# Fitting a nanobody to the helical face of an HPt domain

A glutamate sat at the heart of this site, projecting from a helix where the CDR2 and CDR3 loops of a nanobody (VHH) met. It belonged to the target, an HPt domain-containing protein from Thioalkalivibrio sulfidiphilus. All structures and binding effects described here were inferred by computation, and none was observed experimentally.

Target sequence: MSQGDEPLVSELAAEDELFHPAIECFIQGLPQIRESLRRAMDSRAWHEVAELIHRLKGAGGGVGYPQVTELAQHIEALLRAGHHDRAHDLLTQMDRLLDRILAGAHLSLSSARTG

Starting nanobody: DVQLVESGGGLVNPGGSLRLSCAASGRTFSNRAMGWFRQAPGKEREFVVAIIYDDIIIDAVSLEGRFTISRDNAKNTVYLQINSLRPEDTAVYYCASGRQRLGLIAEDLEDYDYWGQGTLVTVSS

Predicted complex (target, then binder):
Amino acid sequence: MSQGDEPLVSELAAEDELFHPAIECFIQGLPQIRESLRRAMDSRAWHEVAELIHRLKGAGGGVGYPQVTELAQHIEALLRAGHHDRAHDLLTQMDRLLDRILAGAHLSLSSARTG
Amino acid sequence: DVQLVESGGGLVNPGGSLRLSCAASGRTFSNRAMGWFRQAPGKEREFVVAIIYDDIIIDAVSLEGRFTISRDNAKNTVYLQINSLRPEDTAVYYCASGRQRLGLIAEDLEDYDYWGQGTLVTVSS
Repeated sequence: MSQGDEPLVSELAAEDELFHPAIECFIQGLPQIRESLRRAMDSRAWHEVAELIHRLKGAGGGVGYPQVTELAQHIEALLRAGHHDRAHDLLTQMDRLLDRILAGAHLSLSSARTG
Repeated sequence: DVQLVESGGGLVNPGGSLRLSCAASGRTFSNRAMGWFRQAPGKEREFVVAIIYDDIIIDAVSLEGRFTISRDNAKNTVYLQINSLRPEDTAVYYCASGRQRLGLIAEDLEDYDYWGQGTLVTVSS
């Protein structure tokens, strides 16, 4: 029933074009963050995973992606408690979420966008 | 005024499956975090699973992934699929609706302001 693959547009993109540079910076960094997360998970480097997730938690809401911050908060709690299999499930959801953000990037950054 | 209505509870055998439904309204469904909680006799109400931001699923670690939530936006309905039922899953199951905002803790009862009256699931031993 979920439509979890639709592009995701920043909630701040329509409010003021002054947010666009910060939104763009966040989006441009996502491919590298996704690759770093994949490598850290593959090597079971959970400390590195937690550091990357903490960065996403801190940045997401500020650029209009509260979904990123909320999911990151739950991942951090699982990692702190040592529940790596459950964190892996949520990390898979995070990667899908970041992919949706990348798919919606042109809509978030378009100054001519209709809303 | 009824805001959330659960259904689908009943008596099931161990190892079985059950699907619960929660009929919501626009006020309790649109742009809301939707969760399932349960309360076994003599115990406190505990978190089972939630769906937030339409498709992010947070479940209770202790339940080992046996509980799955989904939502049907056209029907303003959420579902709880319960698999591999065990006698300890016997409880009243509650649907809940909460505001979606930064700082939402899907597992925290205090973040949910609308609740159904519950549906009883009994797993025979």

Numbering runs sequentially along each chain and follows no antibody scheme. Each design placed substitutions in the template, the best nanobody up to that point, and was compared with it.

## The central helix and its flanking arginines

Per the model, E107N in CDR3 probably impaired recognition of the target severely. The binder's Glu107 had hydrogen-bonded to target His74, and the variant could not be placed reliably. Asparagine is also polar, but its shorter side chain may have fitted this spot poorly.

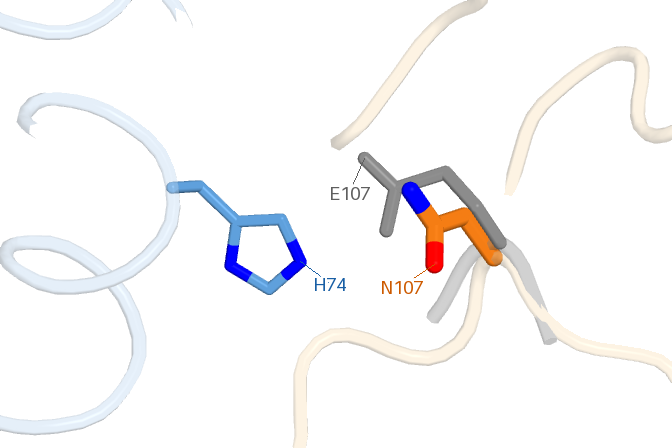
E107N laid onto the template's pose near target His74, with the old side chain gray, the new one orange and target residues blue. Dashes in these pictures mark polar contacts in a single prediction; the description keeps to bonds found in a majority of the models.

The Y53G variant, altered in CDR2, looked like a far worse binder than the template. Tyr53 had rested against target Pro66, Gln67 and Glu70, the central glutamate. Glycine offers no side chain to cover that surface, which may explain why no dependable complex emerged.

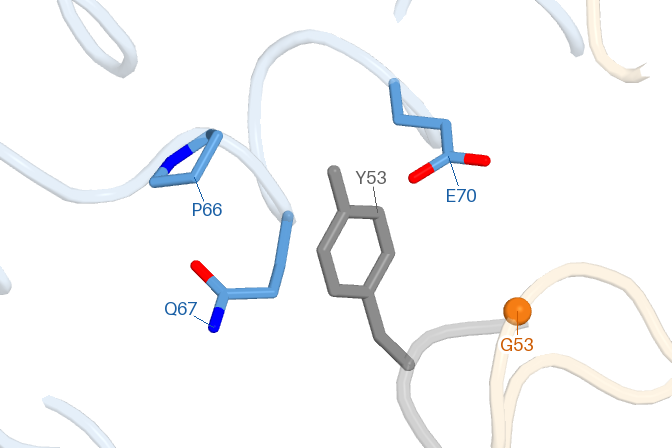
Y53G beside target Pro66, Gln67 and Glu70.

With D59F in CDR2 and G103R in CDR3, binding was expected to fall sharply. Asp59 had formed a salt bridge with target Arg86, and the Gly103 backbone had hydrogen-bonded to target Glu70. The pose became uncertain, and either bulky newcomer could have been responsible.

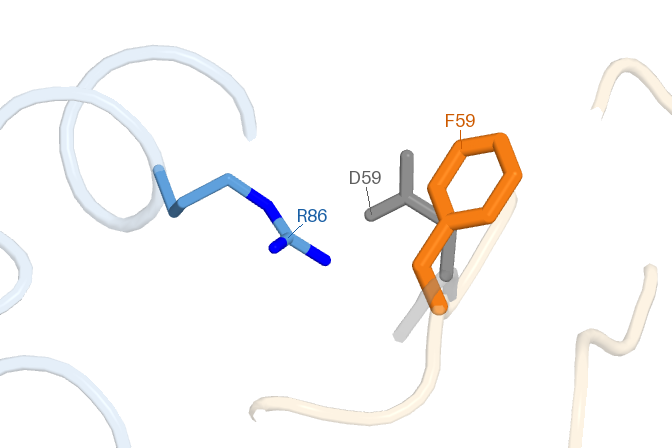
D59F beside target Arg86.

By prediction, D55S in CDR2 with I105V in CDR3 probably enhanced recognition, and this design became the template. Asp55 had touched target Gly4 and formed a salt bridge with target Arg100, whereas Ser55 hydrogen-bonded to that arginine. Ile105 had grazed target Gln73 and His74, while Val105 made no lasting contact. A neutral partner apparently sufficed for Arg100, though these contacts did not explain the gain.

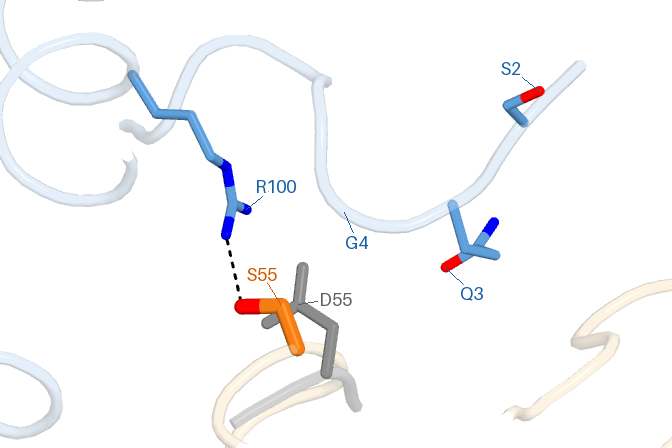
D55S with target Ser2, Gln3, Gly4 and Arg100.

## The surface around target Pro66 and Leu71

The variant carrying I52K in CDR2 and L102V in CDR3 looked like a much poorer binder than the template, and its position was unresolved. Ile52 had only brushed target His74, while Leu102 had lain against target Pro66 and Thr69. Lysine may have brought charge into a sheltered spot, or valine may have been too short.

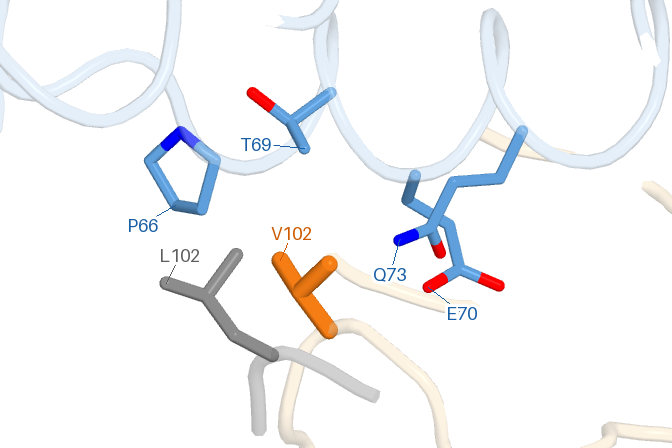
L102V with target Pro66, Thr69, Glu70 and Gln73.

Once Y53F and I58W were combined in CDR2, binding was expected to drop steeply. Phenylalanine kept the ring that had covered target Pro66, Gln67 and Glu70 but lacked the hydroxyl. Tryptophan added bulk where Ile58 had met target His74 and Leu90. No trustworthy arrangement remained to separate these effects.

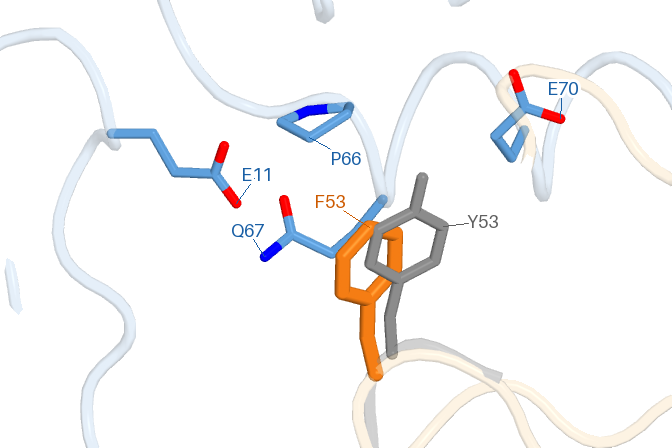
Y53F laid onto the template's pose near target Glu11, Pro66, Gln67 and Glu70.

Per the model, the CDR2 pair I52F and I56L probably weakened recognition greatly, leaving no convincing complex. Ile56 had nestled against target Gln67 and Leu71, and Ile52 had skimmed target His74. Both replacements were hydrophobic, so shape was the likelier problem, whether from the added ring or leucine's different branching.

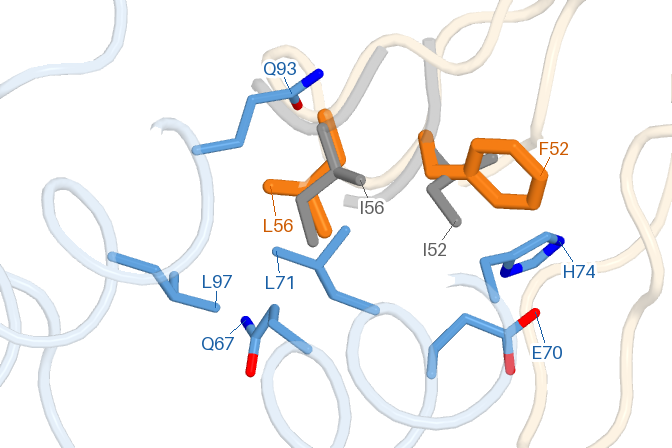
I56L and I52F with target Gln67, Glu70, Leu71, His74, Gln93 and Leu97.

The Y53N and I56T variant looked like a far weaker binder than the template and could not be positioned with confidence. Both substitutions were smaller and more polar, plausibly stripping CDR2 of its cover over target Pro66, Gln67 and Leu71.

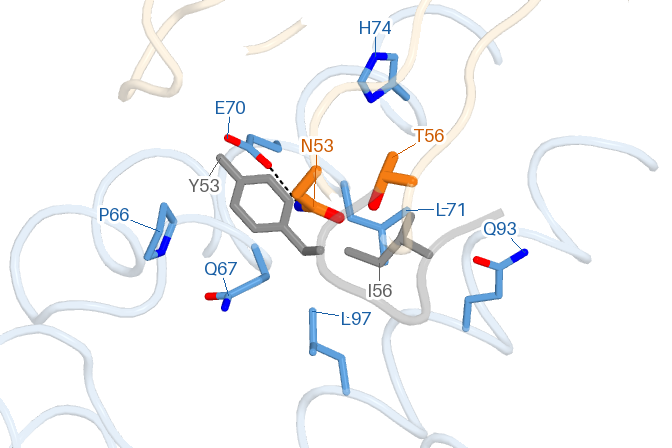
Y53N and I56T with target Pro66, Gln67, Glu70 and Leu71.

With I56E in CDR2 and A106S in CDR3, binding was expected to decrease markedly, and the pose was unreliable. Ala106 had scarcely reached target His74. A carboxylate in place of Ile56, against the nonpolar target Leu71, seemed the likelier cost, although it was not tested alone.

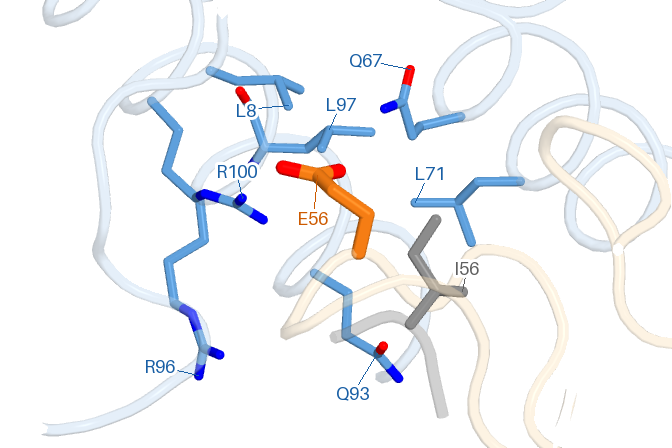
I56E laid onto the template's pose near target Gln67, Leu71, Gln93, Leu97 and Arg100.

By prediction, I52V with L102Y probably damaged recognition badly, yielding no credible placement. Valine trimmed a residue with only marginal contact at target His74. Tyrosine may have been too large for the seat Leu102 had occupied on target Pro66 and Thr69.

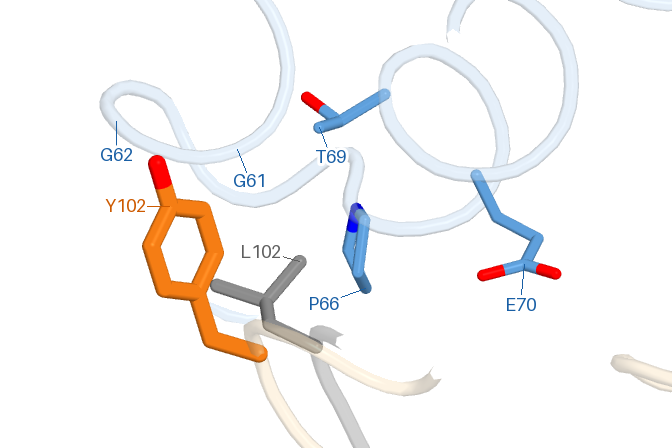
L102Y with target Gly61, Gly62, Pro66, Thr69 and Glu70.

## The Arg86 edge and the binder's loops

The variant with D59P in CDR2 and E107Q in CDR3 looked like a better binder in the model and became the template. Pro59 gave up the salt bridge to target Arg86 and just grazed target Leu90, while Gln107 reduced the hydrogen bond with target His74 to a light touch. The binder's Ile58 lost its hold on Leu90, but the backbone of its framework residue Val61 gained a hydrogen bond to Arg86. Proline may have favored that backbone arrangement, though neither substitution could be credited alone. Together they suggested that both acidic charges were dispensable.

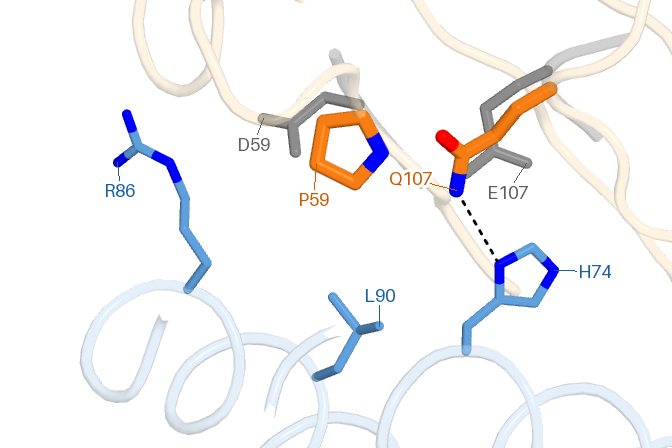
D59P and E107Q with target His74, Arg86 and Leu90.

Once I56Q was introduced alone, binding was expected to decline steeply, with no settled pose. Glutamine put a polar amide where isoleucine had contacted target Gln67 and Leu71, suggesting that this spot needed a hydrophobic side chain.

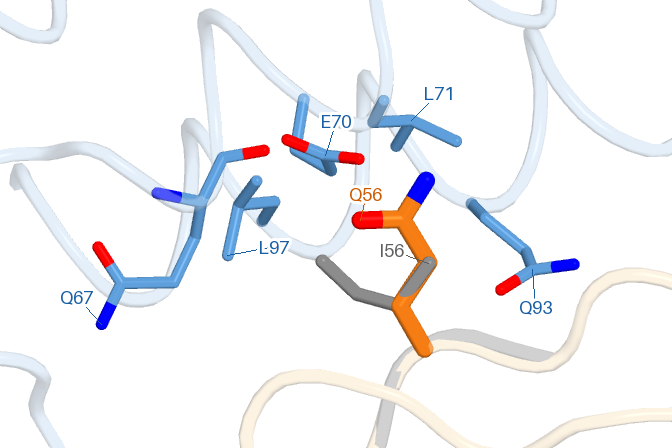
I56Q laid onto the template's pose near target Gln67, Glu70, Leu71, Gln93 and Leu97.

Per the model, Q100V in CDR3 probably impaired recognition severely, and the complex became uncertain. The binder's Gln100 had made no persistent target contact, so contacts offered no explanation. Beta-branched valine may have altered the loop's shape.

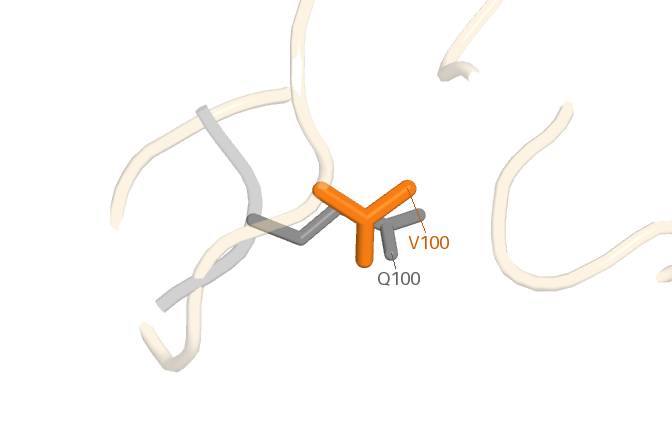
Q100V, with no target residue close enough to be drawn.

The variant pairing I52V with L104A in CDR3 looked like a much worse binder than the template and lacked a dependable pose. By then Ile52 leaned on target Glu70, to which the Leu104 backbone hydrogen-bonded. Alanine could in principle keep that bond, so lost side-chain bulk at either position was a plausible cause.

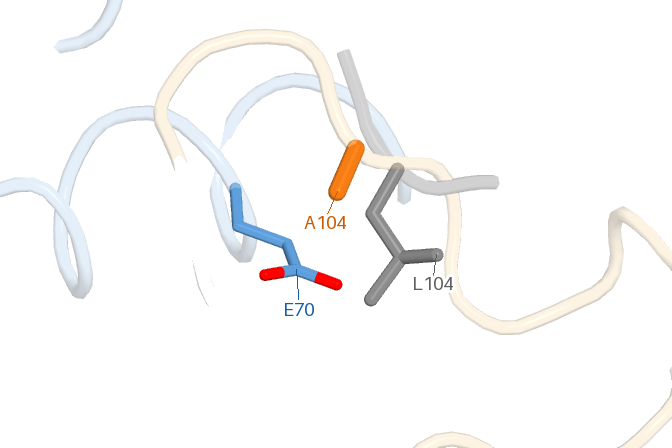
L104A beside target Glu70.

## Target Glu70 and its surroundings

With G98R at the base of CDR3, binding was expected to increase, and this design became the template. Gly98 had made no sustained target contact, whereas Arg98 formed a salt bridge with target Glu70. The binder also gained packing from Ile56 to Leu97 and from Pro59 to Leu90, plus a backbone hydrogen bond from Ala60 to Arg86. Its Val61 left target His83, and its Leu104 lost the backbone bond to Glu70. The long, positive side chain plausibly drove the gain by reaching the central negative charge.

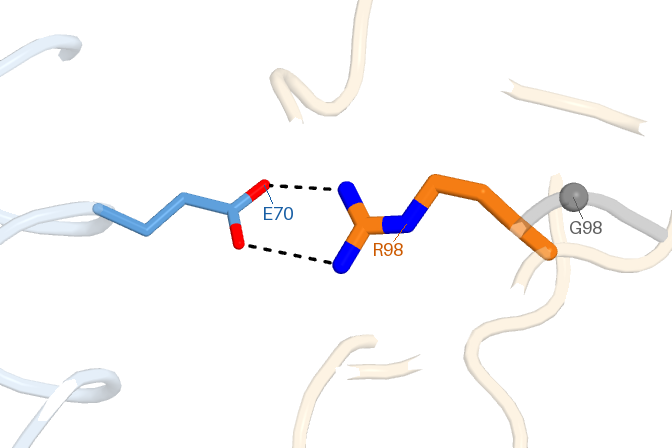
G98R beside target Glu70.

By prediction, Y53W with Q107H probably improved recognition, making this design the template. Tyr53 had by then covered only target Pro66 and Gln67. Trp53 extended that packing to Glu70 and hydrogen-bonded to it, as an indole NH can. Gln107 had come to hydrogen-bond with target His74, which His107 merely brushed, but the binder's Ala106 shifted its backbone bond from Glu70 to His74. Binder Ile58 replaced Pro59 against target Leu90, and the Ala60 bond to target Arg86 disappeared. Tryptophan was an appealing explanation, but its share was not isolated.

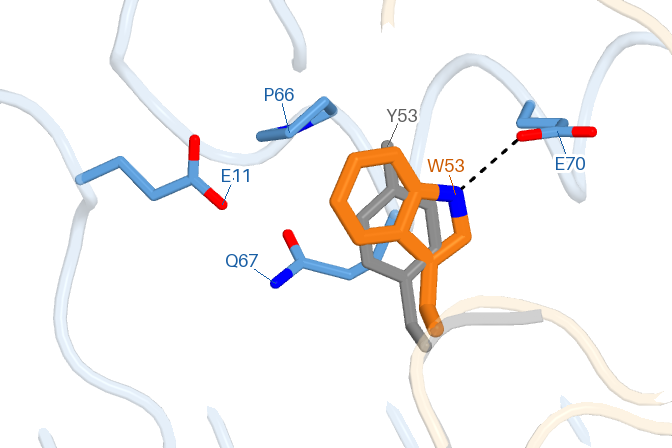
Y53W with target Glu11, Pro66, Gln67 and Glu70.

The CDR2 variant with D54L and I57Y looked like a worse binder than the template in the model. Leu54 lost the faint contact Asp54 had made with target Gln3. Tyr57 kept the backbone hydrogen bond to target Gln93 and added packing there, while the binder's Ala106 regained its bond to target Glu70. These contacts did not account for the decline.

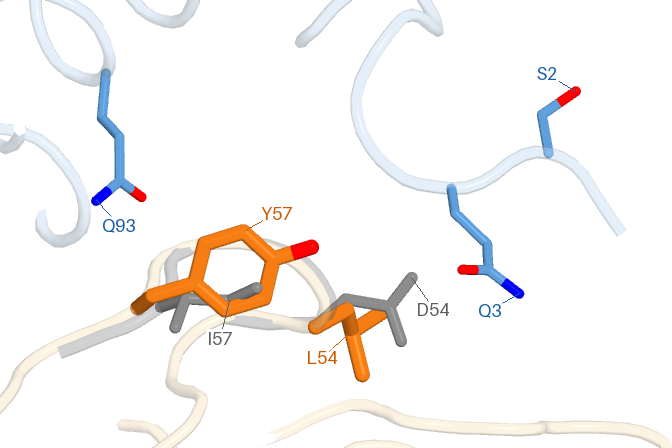
I57Y and D54L with target Ser2, Gln3 and Gln93.

Once R98G and L102K were combined in CDR3, binding was expected to decrease greatly. Neither new residue held the target, so the salt bridge to Glu70 and the packing on Pro66 and Thr69 both vanished. The reversion undid an earlier gain, and lysine apparently replaced neither interaction.

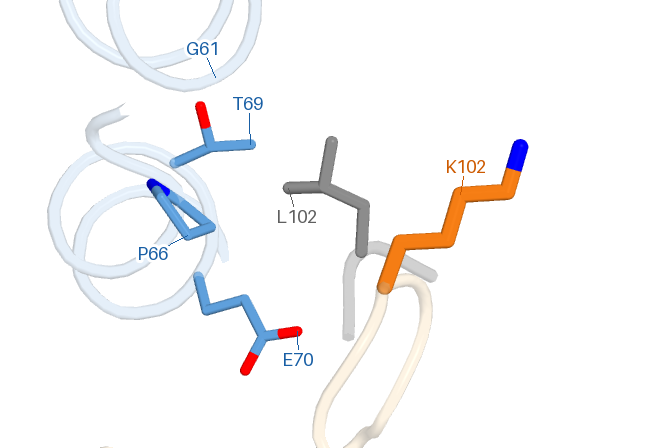
L102K with target Gly61, Pro66, Thr69 and Glu70.

Per the model, I56F probably impaired recognition heavily. Phe56 retained isoleucine's contacts with target Leu71 and Leu97 and added Gln93. However, the binder lost the hydrogen bonds from Ser55 to Arg100 and from the Ile57 backbone to Gln93. The larger ring may have displaced its neighbors, so hydrophobicity alone seemed insufficient.

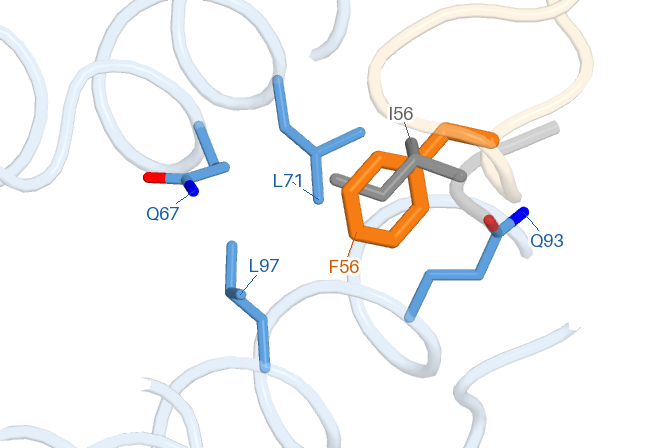
I56F with target Gln67, Leu71, Gln93 and Leu97.

## The whole interface

The best design was the template produced by Y53W and Q107H. Relative to the start it carried Y53W, D55S, D59P, G98R, I105V and E107H, and it was predicted to bind far better, with a confidently modelled interface.

Final nanobody: DVQLVESGGGLVNPGGSLRLSCAASGRTFSNRAMGWFRQAPGKEREFVVAIIWDSIIIPAVSLEGRFTISRDNAKNTVYLQINSLRPEDTAVYYCASRRQRLGLVAHDLEDYDYWGQGTLVTVSS

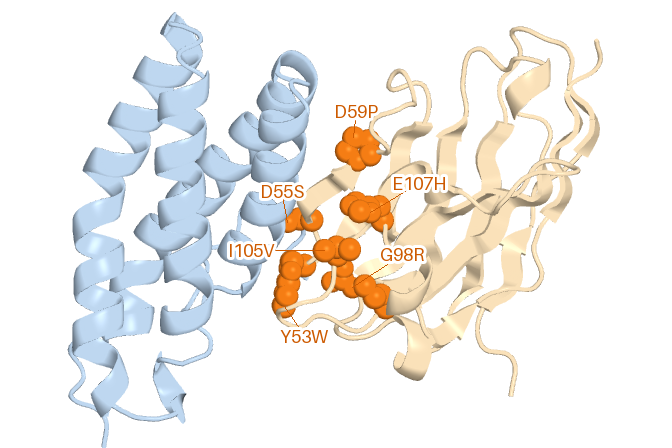
The final complex, with the target pale blue, the binder pale orange and side chains that differ from the start as orange spheres.

The predictions favored a binder organized around target Glu70, with Arg98 supplying a positive charge, Ile52 packing alongside, and a large, hydrogen-bonding aromatic at position 53 that also covered Pro66 and Gln67. They favored aliphatic side chains nearby: Ile56 on target Leu71 and Leu97, Ile58 on His74 and Leu90, and Leu102 on Pro66 and Thr69. Neutral partners served the polar rim, with Ser55 bonding to target Arg100 and the binder's backbone engaging His74, Arg86 and Gln93.

The predictions argued against polar or bulky replacements for binder Ile56, small residues at 53, asparagine at 107 and valine at 100. Every design that changed Ile52 or Leu102 also fared badly, although each carried a second substitution. Added contacts were favored only in some designs, so each new side chain had to be judged together with its effect on the surrounding loop.